# Stepwise substitutions in a nanobody against methylglyoxal synthase

Target, bacterial methylglyoxal synthase: MKILIVTHDEVKPWQVKKLRRLFEPEEIKAVFSSSSSGVSTDIIEDQILQGGAVAFTHPDKDWLGVAVAVLNTAMSGKGMVLAFSGKKIIKITNGVISKH

Starting nanobody, numbered sequentially along the chain: QVQLQESGGGLVQAGGSLRLSCVASGRYSSSNIMVWFRQAPGKERKFVAAISGSGTHYAESVKGRFTISRDNAKNTVHLQMNSLKPEDTAVYYCHSFDPDYLELYWGKGTQVTVSS

A model of the two together, with the target as the first chain:
Amino acid sequence: MKILIVTHDEVKPWQVKKLRRLFEPEEIKAVFSSSSSGVSTDIIEDQILQGGAVAFTHPDKDWLGVAVAVLNTAMSGKGMVLAFSGKKIIKITNGVISKH
Amino acid sequence: QVQLQESGGGLVQAGGSLRLSCVASGRYSSSNIMVWFRQAPGKERKFVAAISGSGTHYAESVKGRFTISRDNAKNTVHLQMNSLKPEDTAVYYCHSFDPDYLELYWGKGTQVTVSS
Repeated sequence: MKILIVTHDEVKPWQVKKLRRLFEPEEIKAVFSSSSSGVSTDIIEDQILQGGAVAFTHPDKDWLGVAVAVLNTAMSGKGMVLAFSGKKIIKITNGVISKH
Repeated sequence: QVQLQESGGGLVQAGGSLRLSCVASGRYSSSNIMVWFRQAPGKERKFVAAISGSGTHYAESVKGRFTISRDNAKNTVHLQMNSLKPEDTAVYYCHSFDPDYLELYWGKGTQVTVSS
């Protein structure tokens, strides 16, 4: 699967390493989220509908992106949402939550 | 057991206005993120507008024409739709995400038809 990281600053090496270890993704890309406009909802929706993952380094700052991503996993049954919570990752697929 | 019910849809001529309402019944949390999606015939459901305690956001295609607002005393969210275009024709859904409990709530949809 492919992972899109939504971040407000540089993605930390340990975050990339953890994602690779847990999910063995085919690809990891990152986009910057601005505090004024966030990330395009089209980008998030397309990533989920293609069966990919959207990973939020600052889920509290990206409440729109998180909500859109979570709702799209449930509406489509595809993709997943990954939210960093300290050193842990909360995984949401089709409304089901797990911690890693 | 939160239920979301949309109202205010209908038929309107291009350039006209409609005001949609979404009423939440049951337990309502101020931390809920309320989101409008729309689904045009034969297409995927797409984001329109969202509101939380932290602010509002709009899809680029509706900026300047649509306004989302919340009346917490009545557990109601509104979508004011101005300068309507035929491409705004869709079923409009009000959905909600509660980030505190990681819960999802679903509306049933209201039809908006914009004639030329």

All structures and binding outcomes described here were computed, not measured.

## Step 1: Ala50→Val, Ser52→Asn and Ser96→His

In the binder's CDR2 loop, Ala50 grazed target Trp63 and Leu64, and Ser52 rested against that tryptophan. Ser96 in CDR3 only brushed target Leu71. With valine, asparagine and histidine in their places, computed binding was far weaker.

No reliable bound arrangement emerged. All three side chains had grown, so crowding was a possible cause, but none could be blamed individually. The starting sequence remained the working design.

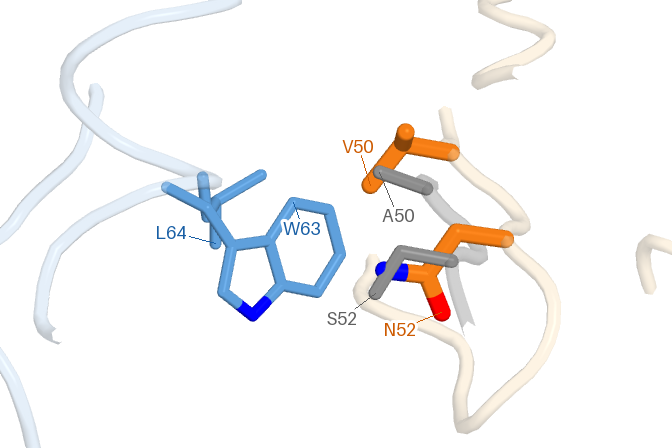
Binder Ala50→Val and Ser52→Asn beside target Trp63 and Leu64, with old side chains in gray, new ones in orange and target residues in blue. The close-ups each come from a single predicted structure, whose polar contacts are dashed; the text goes by what most predictions agree on, which may be fewer bonds.

## Step 2: Leu104→Glu

Binder Leu104, in CDR3, lay against Val70 on a target helix. Replacing it with glutamate was predicted to weaken binding greatly.

The variant could not be placed on the target with confidence and was discarded. Glutamate probably removed a hydrophobic contact while bringing a charge to a surface that could not compensate for the water it would have to shed.

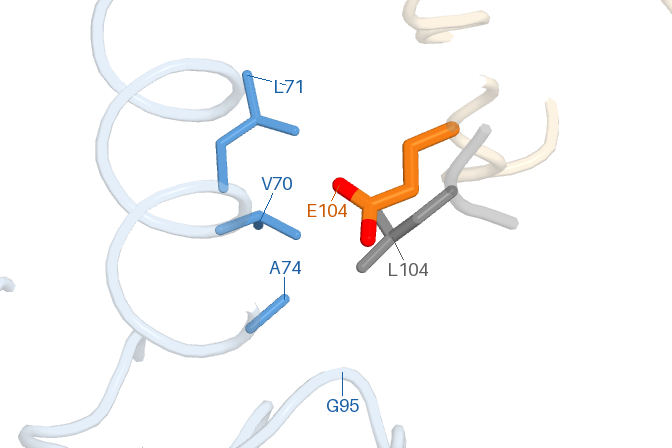
Binder Leu104→Glu with target Val70, Leu71, Ala74 and Gly95.

## Step 3: Ser52→Asp

Binder Ser52, which touched target Trp63, became aspartate. With this substitution in place, the nanobody was expected to bind about as well as before.

Asp52 only grazed target Leu64. Target Trp63 also lost binder Ser54 and His57 but gained Phe97 and Pro99 of CDR3. Binder Leu104 reached target Leu71, while binder Lys46 lost its salt bridge to target Asp42. Gains and losses apparently cancelled, and the working design kept serine.

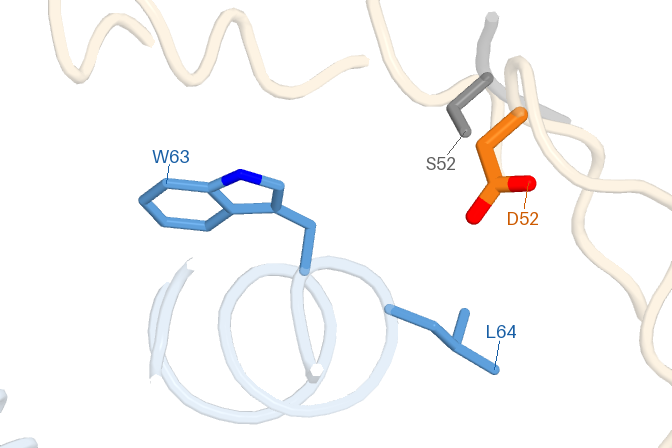
Binder Ser52→Asp with target Trp63 and Leu64.

## Step 4: Ile51→Val

Ile51 in CDR2 made only glancing contact with target Trp63. Checked computationally, shortening it to valine made little difference to binding.

Valine brushed the same tryptophan, suggesting that the missing methyl group had contributed little. The substitution was not carried forward.

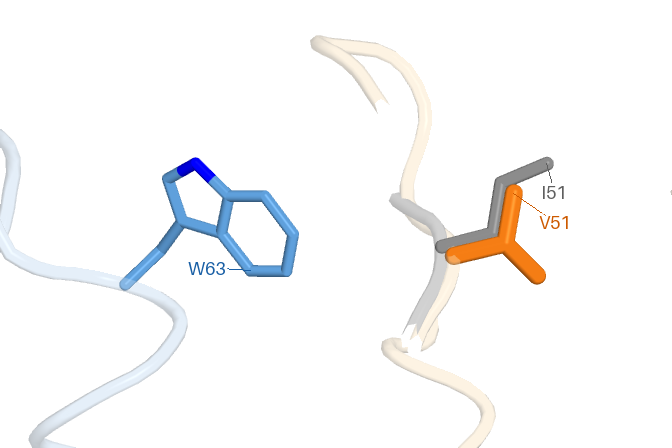
Binder Ile51→Val with target Trp63.

## Step 5: His57→Leu

His57 in CDR2 sat against target Trp63 and Leu64. The predicted verdict on leucine here was improved binding.

Leu57 kept the contact with target Leu64 and exchanged Trp63 for Thr41. Binder Ser52 now met target Leu64, and binder Phe97 and Pro99 met target Trp63. Binder Lys46 lost its salt bridge to target Asp42 and its packing against Glu45, and binder Phe47 parted from target Leu64. An aliphatic side chain may have suited the target's leucine and threonine methyl group better than a polar imidazole did. Leu57 entered the working design.

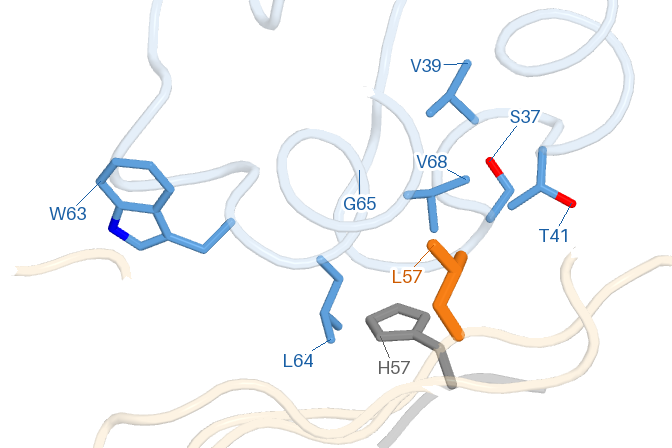
Binder His57→Leu among target residues including Thr41, Trp63, Leu64 and Val68.

## Step 6: Ile33→Val, Ser52→Asp and Leu102→Trp

Ile33 in CDR1 contacted target Trp63 and Ala67, binder Ser52 contacted target Leu64, and Leu102 in CDR3 lay on target Ile92 and Ile97. Computation gave tighter binding for the three substitutions together.

Val33 added target Leu64 to the existing contacts, and Asp52 stayed against that leucine. Trp102 retained both target isoleucines and extended to helical Trp63 and Val66 and to strand residues Ala83 and Ile90. A broad indole spanning this hydrophobic patch seemed the likeliest source of the gain, although it was not tested alone. All three substitutions were kept.

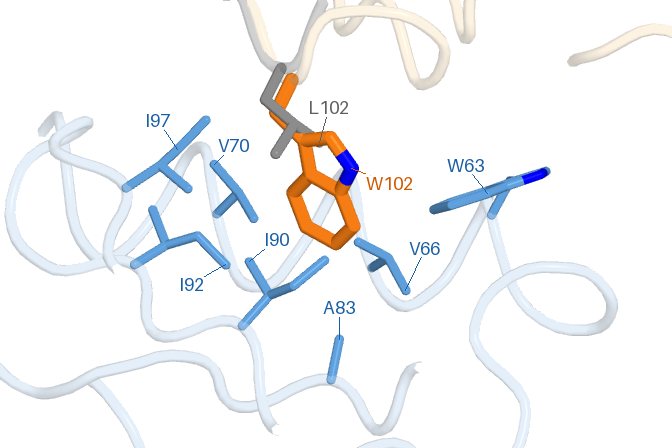
Binder Leu102→Trp with target Trp63, Val66, Val70, Ala83, Ile90, Ile92 and Ile97.

## Step 7: Val35→Asp, Ile51→Trp and Leu57→Thr

Val35 in CDR1 rested on target Leu71, binder Ile51 skimmed target Leu64, and binder Leu57 touched target Thr41 and Leu64. Introducing aspartate, tryptophan and threonine was predicted to weaken binding sharply.

There was no dependable complex to inspect. A charge beside target Leu71, added bulk at binder position 51 or reduced hydrophobic contact at 57 could each have contributed. The working design was unchanged.

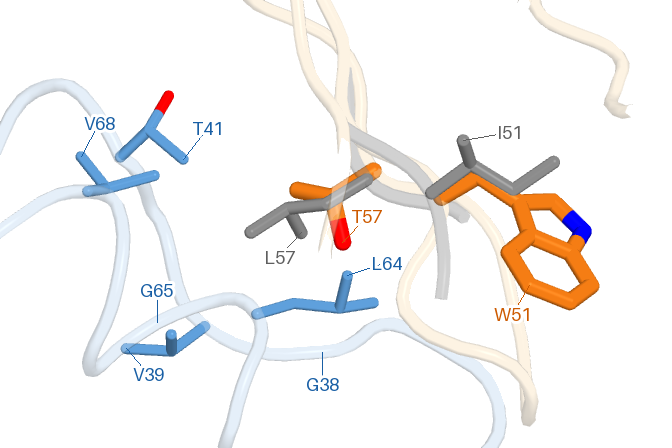
Binder Leu57→Thr and Ile51→Trp, overlaid on the earlier design's pose, near target Thr41, Leu64 and Val68.

## Step 8: Ile51→Leu, Asp52→Thr and Leu104→Asn

Target Leu64 was touched lightly by binder Ile51 and more fully by Asp52, while binder Leu104 covered target Val70 and Leu71. With leucine, threonine and asparagine in place, the nanobody was expected to bind far worse.

Its position on the target was uncertain, and it was set aside. The result echoed step 2, where position 104 also became polar, though the CDR2 substitutions may have shared responsibility.

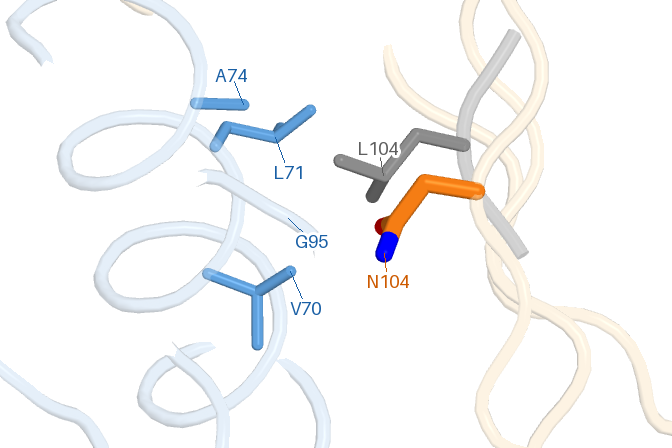
Binder Leu104→Asn with target Val70, Leu71, Ala74 and Gly95.

## Step 9: Val35→Ile, Phe97→Met and Asp98→Glu

Binder Val35 touched target Leu71. In CDR3, Phe97 lay across target Trp63, Val66, Ala67 and Val70, whereas its neighbor Asp98 had no consistent partner. Evaluated computationally, the triple substitution looked like an improvement in binding.

Ile35 reached target Val68 as well as Leu71. Met97 kept the ring's contacts except target Val66, and Glu98 brushed target Trp63. Binder Lys46 regained its salt bridge to target Asp42, binder Leu104 reached target Gly95, and binder Trp102 lost target Ile90. The larger isoleucine and flexible methionine may have fitted the helix more closely, but their effects were not separated. All three joined the working design.

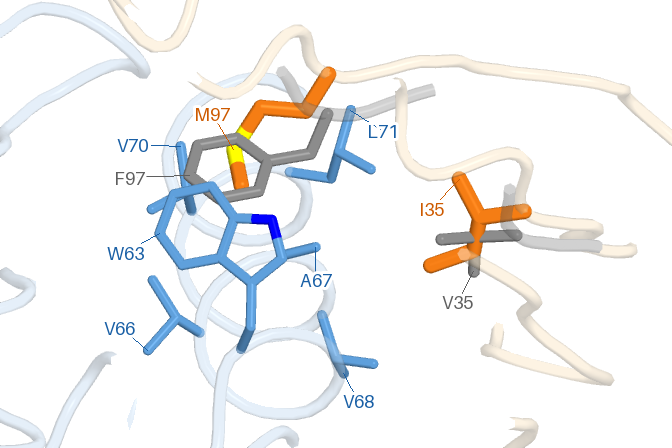
Binder Phe97→Met and Val35→Ile with target Trp63, Val66, Ala67, Val68, Val70 and Leu71.

## Step 10: Val33→Phe, Asp52→Ala and Tyr101→Ile

Binder Val33 nestled against target Trp63, Leu64 and Ala67. Binder Asp52 touched the same leucine, and Tyr101 in CDR3 grazed target Ile97. The computed verdict on these substitutions was greatly reduced binding.

No trustworthy pose was found, and none of them was retained. Position 33 had accommodated isoleucine and valine, so a phenyl ring may have been too large, although the other changes could not be excluded.

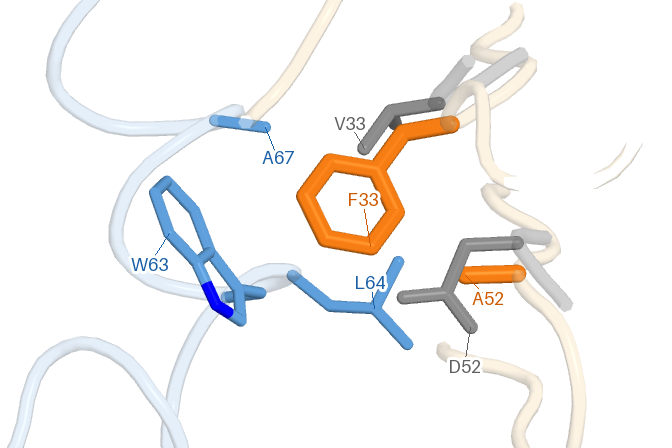
Binder Val33→Phe and Asp52→Ala with target Trp63, Leu64 and Ala67.

## Step 11: Ile35→Trp, Pro99→Ile and Trp102→Leu

Binder Ile35 met target Val68 and Leu71, and Pro99 in CDR3 skimmed target Trp63. Binder Trp102 covered target Trp63, Val66, Val70, Ala83, Ile92 and Ile97. Much weaker binding was computed after all three were replaced.

The variant lacked a well-defined bound position and was dropped. Leucine at 102 had supported a defined complex earlier, so crowding by Trp35 or loss of proline's constraint on the loop plausibly contributed.

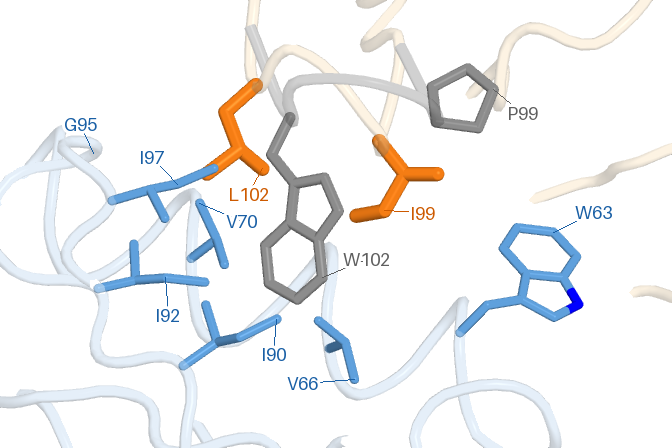
Binder Trp102→Leu and Pro99→Ile among target residues including Trp63, Val66, Ile92 and Ile97.

## Step 12: His95→Leu

His95, at the base of CDR3, leaned on target Leu71. Leucine at this position was predicted to weaken binding severely.

No reliable complex remained to explain the loss. Leucine would ordinarily suit a hydrophobic partner, so the histidine's flat shape or hydrogen bonding may have supported the binder's own structure. His95 was retained.

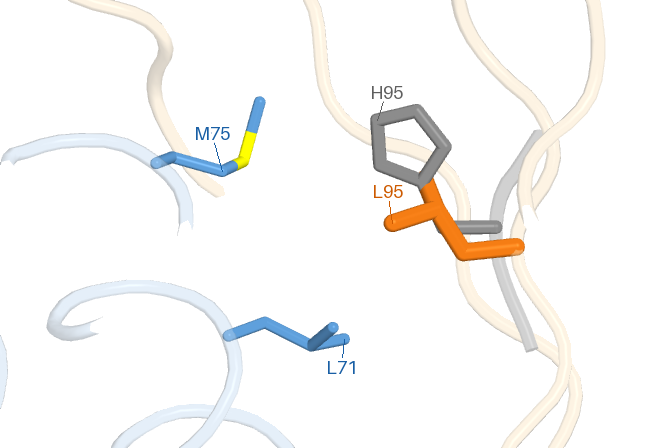
Binder His95→Leu with target Leu71 and Met75.

## Step 13: Asp52→Leu

Binder Asp52 lay against target Leu64. With leucine in its place, the nanobody was expected to bind much less well.

Leu52 touched both target Trp63 and Leu64. Binder Glu44 gained a salt bridge to target Lys78, and binder Met97 and Trp102 reached target Val66 and Ile90, respectively. However, binder Val33 lost target Leu64, binder Leu104 lost target Gly95, and binder Lys46 no longer paired with target Asp42. These exchanges did not clearly explain so large a decline, though the bulkier residue may have displaced its neighbors. Asp52 stayed.

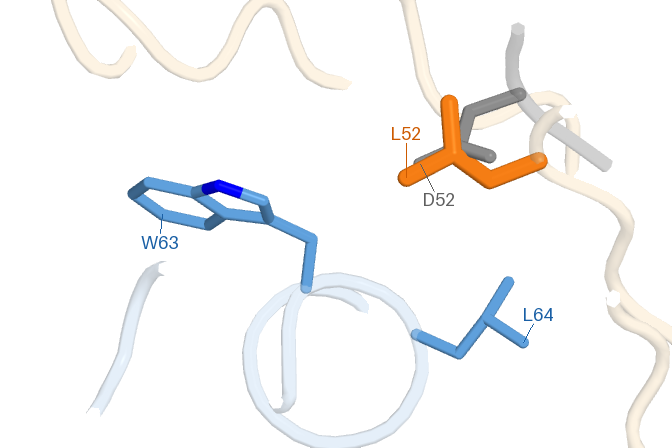
Binder Asp52→Leu with target Trp63 and Leu64.

## Step 14: Leu57→Ala, Tyr58→Phe and Met97→Trp

Binder Leu57 contacted target Thr41 and Leu64, and the adjacent binder Tyr58 brushed that threonine. Binder Met97 lay on target Trp63, Ala67 and Val70. In the computation, this combination looked like a major setback for binding.

Ala57 scarcely reached leucine's former partners, although Phe58 made a backbone hydrogen bond to target Thr41. Trp97 exchanged target Val70 for Val66. Binder Ile35 traded target Val68 for Ala67, binder Trp102 traded target Val70 for Ile90, and the salt bridge to target Asp42 disappeared. A gap at 57 and excess bulk at 97 may have unsettled the fit. The variant was rejected.

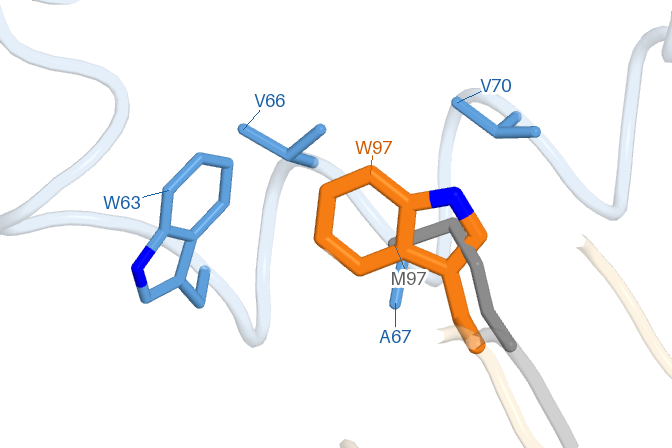
Binder Met97→Trp with target Trp63, Val66, Ala67 and Val70.

## Step 15: Leu57→Tyr, Met97→Phe and Trp102→Phe

Binder Leu57 bridged target Thr41 and Leu64, binder Met97 touched target Trp63, Ala67 and Val70, and binder Trp102 spanned the patch between helix and strands. The predicted verdict on their replacement was far poorer binding.

Tyr57 lost target Thr41, and both phenylalanines lost target Val70, though Phe97 gained target Val66 and Phe102 gained target Ile90. Binder Val33 and Ile35 parted from target Ala67 and Val68, respectively, and the salt bridge to target Asp42 broke. Phe97 had served in earlier working designs, which cast more suspicion on the other two substitutions or on the combination. None was kept.

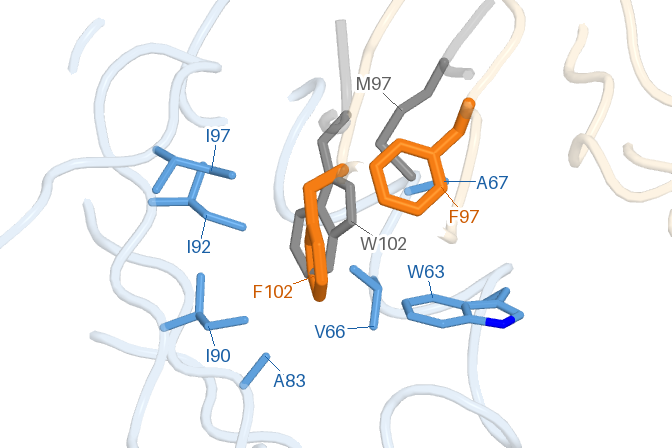
Binder Trp102→Phe and Met97→Phe with target Trp63, Val66, Ala67, Ala83, Ile90, Ile92 and Ile97.

## Step 16: Ile35→Val, Leu57→Tyr and Leu104→Glu

Binder Ile35 touched target Val68 and Leu71, binder Leu57 touched target Thr41 and Leu64, and binder Leu104 touched target Val70, Leu71 and Gly95. Computed binding with valine, tyrosine and glutamate was far weaker.

No convincing complex emerged, and the working design stood. Glu104 had produced a similar result alone in step 2 and was probably sufficient here.

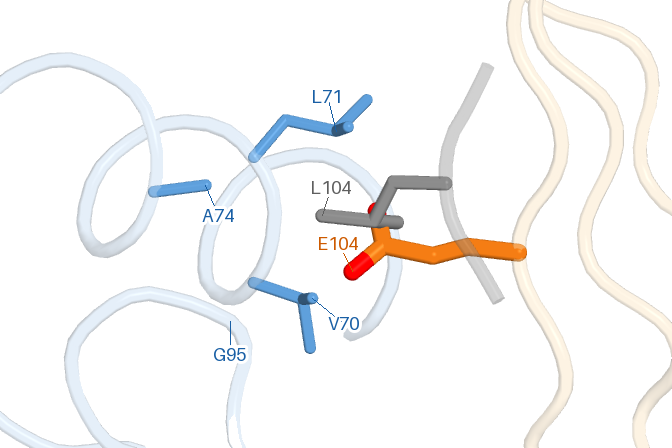
Binder Leu104→Glu with target Val70, Leu71, Ala74 and Gly95.

## The resulting design and what the target favored

The best design was the one from step 9: QVQLQESGGGLVQAGGSLRLSCVASGRYSSSNVMIWFRQAPGKERKFVAAIDGSGTLYAESVKGRFTISRDNAKNTVHLQMNSLKPEDTAVYYCHSMEPDYWELYWGKGTQVTVSS

It carried Ile33→Val, Val35→Ile, Ser52→Asp, His57→Leu, Phe97→Met, Asp98→Glu and Leu102→Trp. It was predicted to bind far better than the starting nanobody, through a confidently modelled interface.

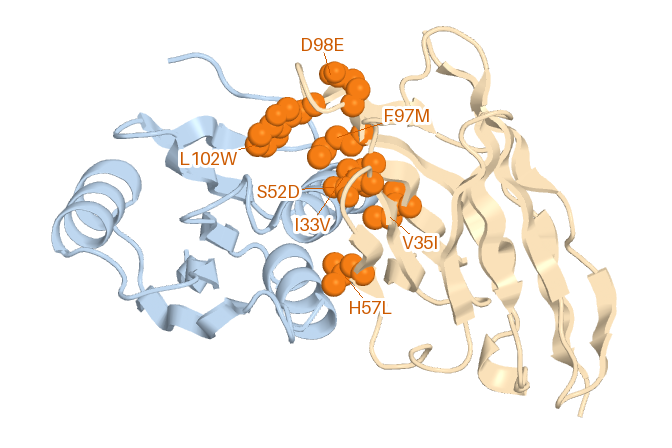
The final complex, with the target in pale blue, the binder in pale orange and side chains differing from the start as orange spheres.

The predictions favored closely fitted hydrophobic side chains along the target's helical surface from Trp63 to Met75. On the binder, this meant modest aliphatic residues at 33 and 35, leucine at 57 and 104, methionine at 97, and tryptophan at 102 reaching toward the target's strands. Of the adopted substitutions, only Leu57 showed a benefit on its own. Framework Phe37, Phe47 and Trp106 extended the hydrophobic contact, and binder Lys46 paired with target Asp42 and Glu45, though these positions were never varied.

The predictions also favored keeping binder His95 and a small polar residue, serine or aspartate, at 52. Leucine was strongly disfavored at both, despite their hydrophobic partners, as was glutamate at 104. Less directly, the combined substitutions argued against aromatic bulk at 33, 35 and 57, a charge at 35, and smaller side chains at 57 or 102.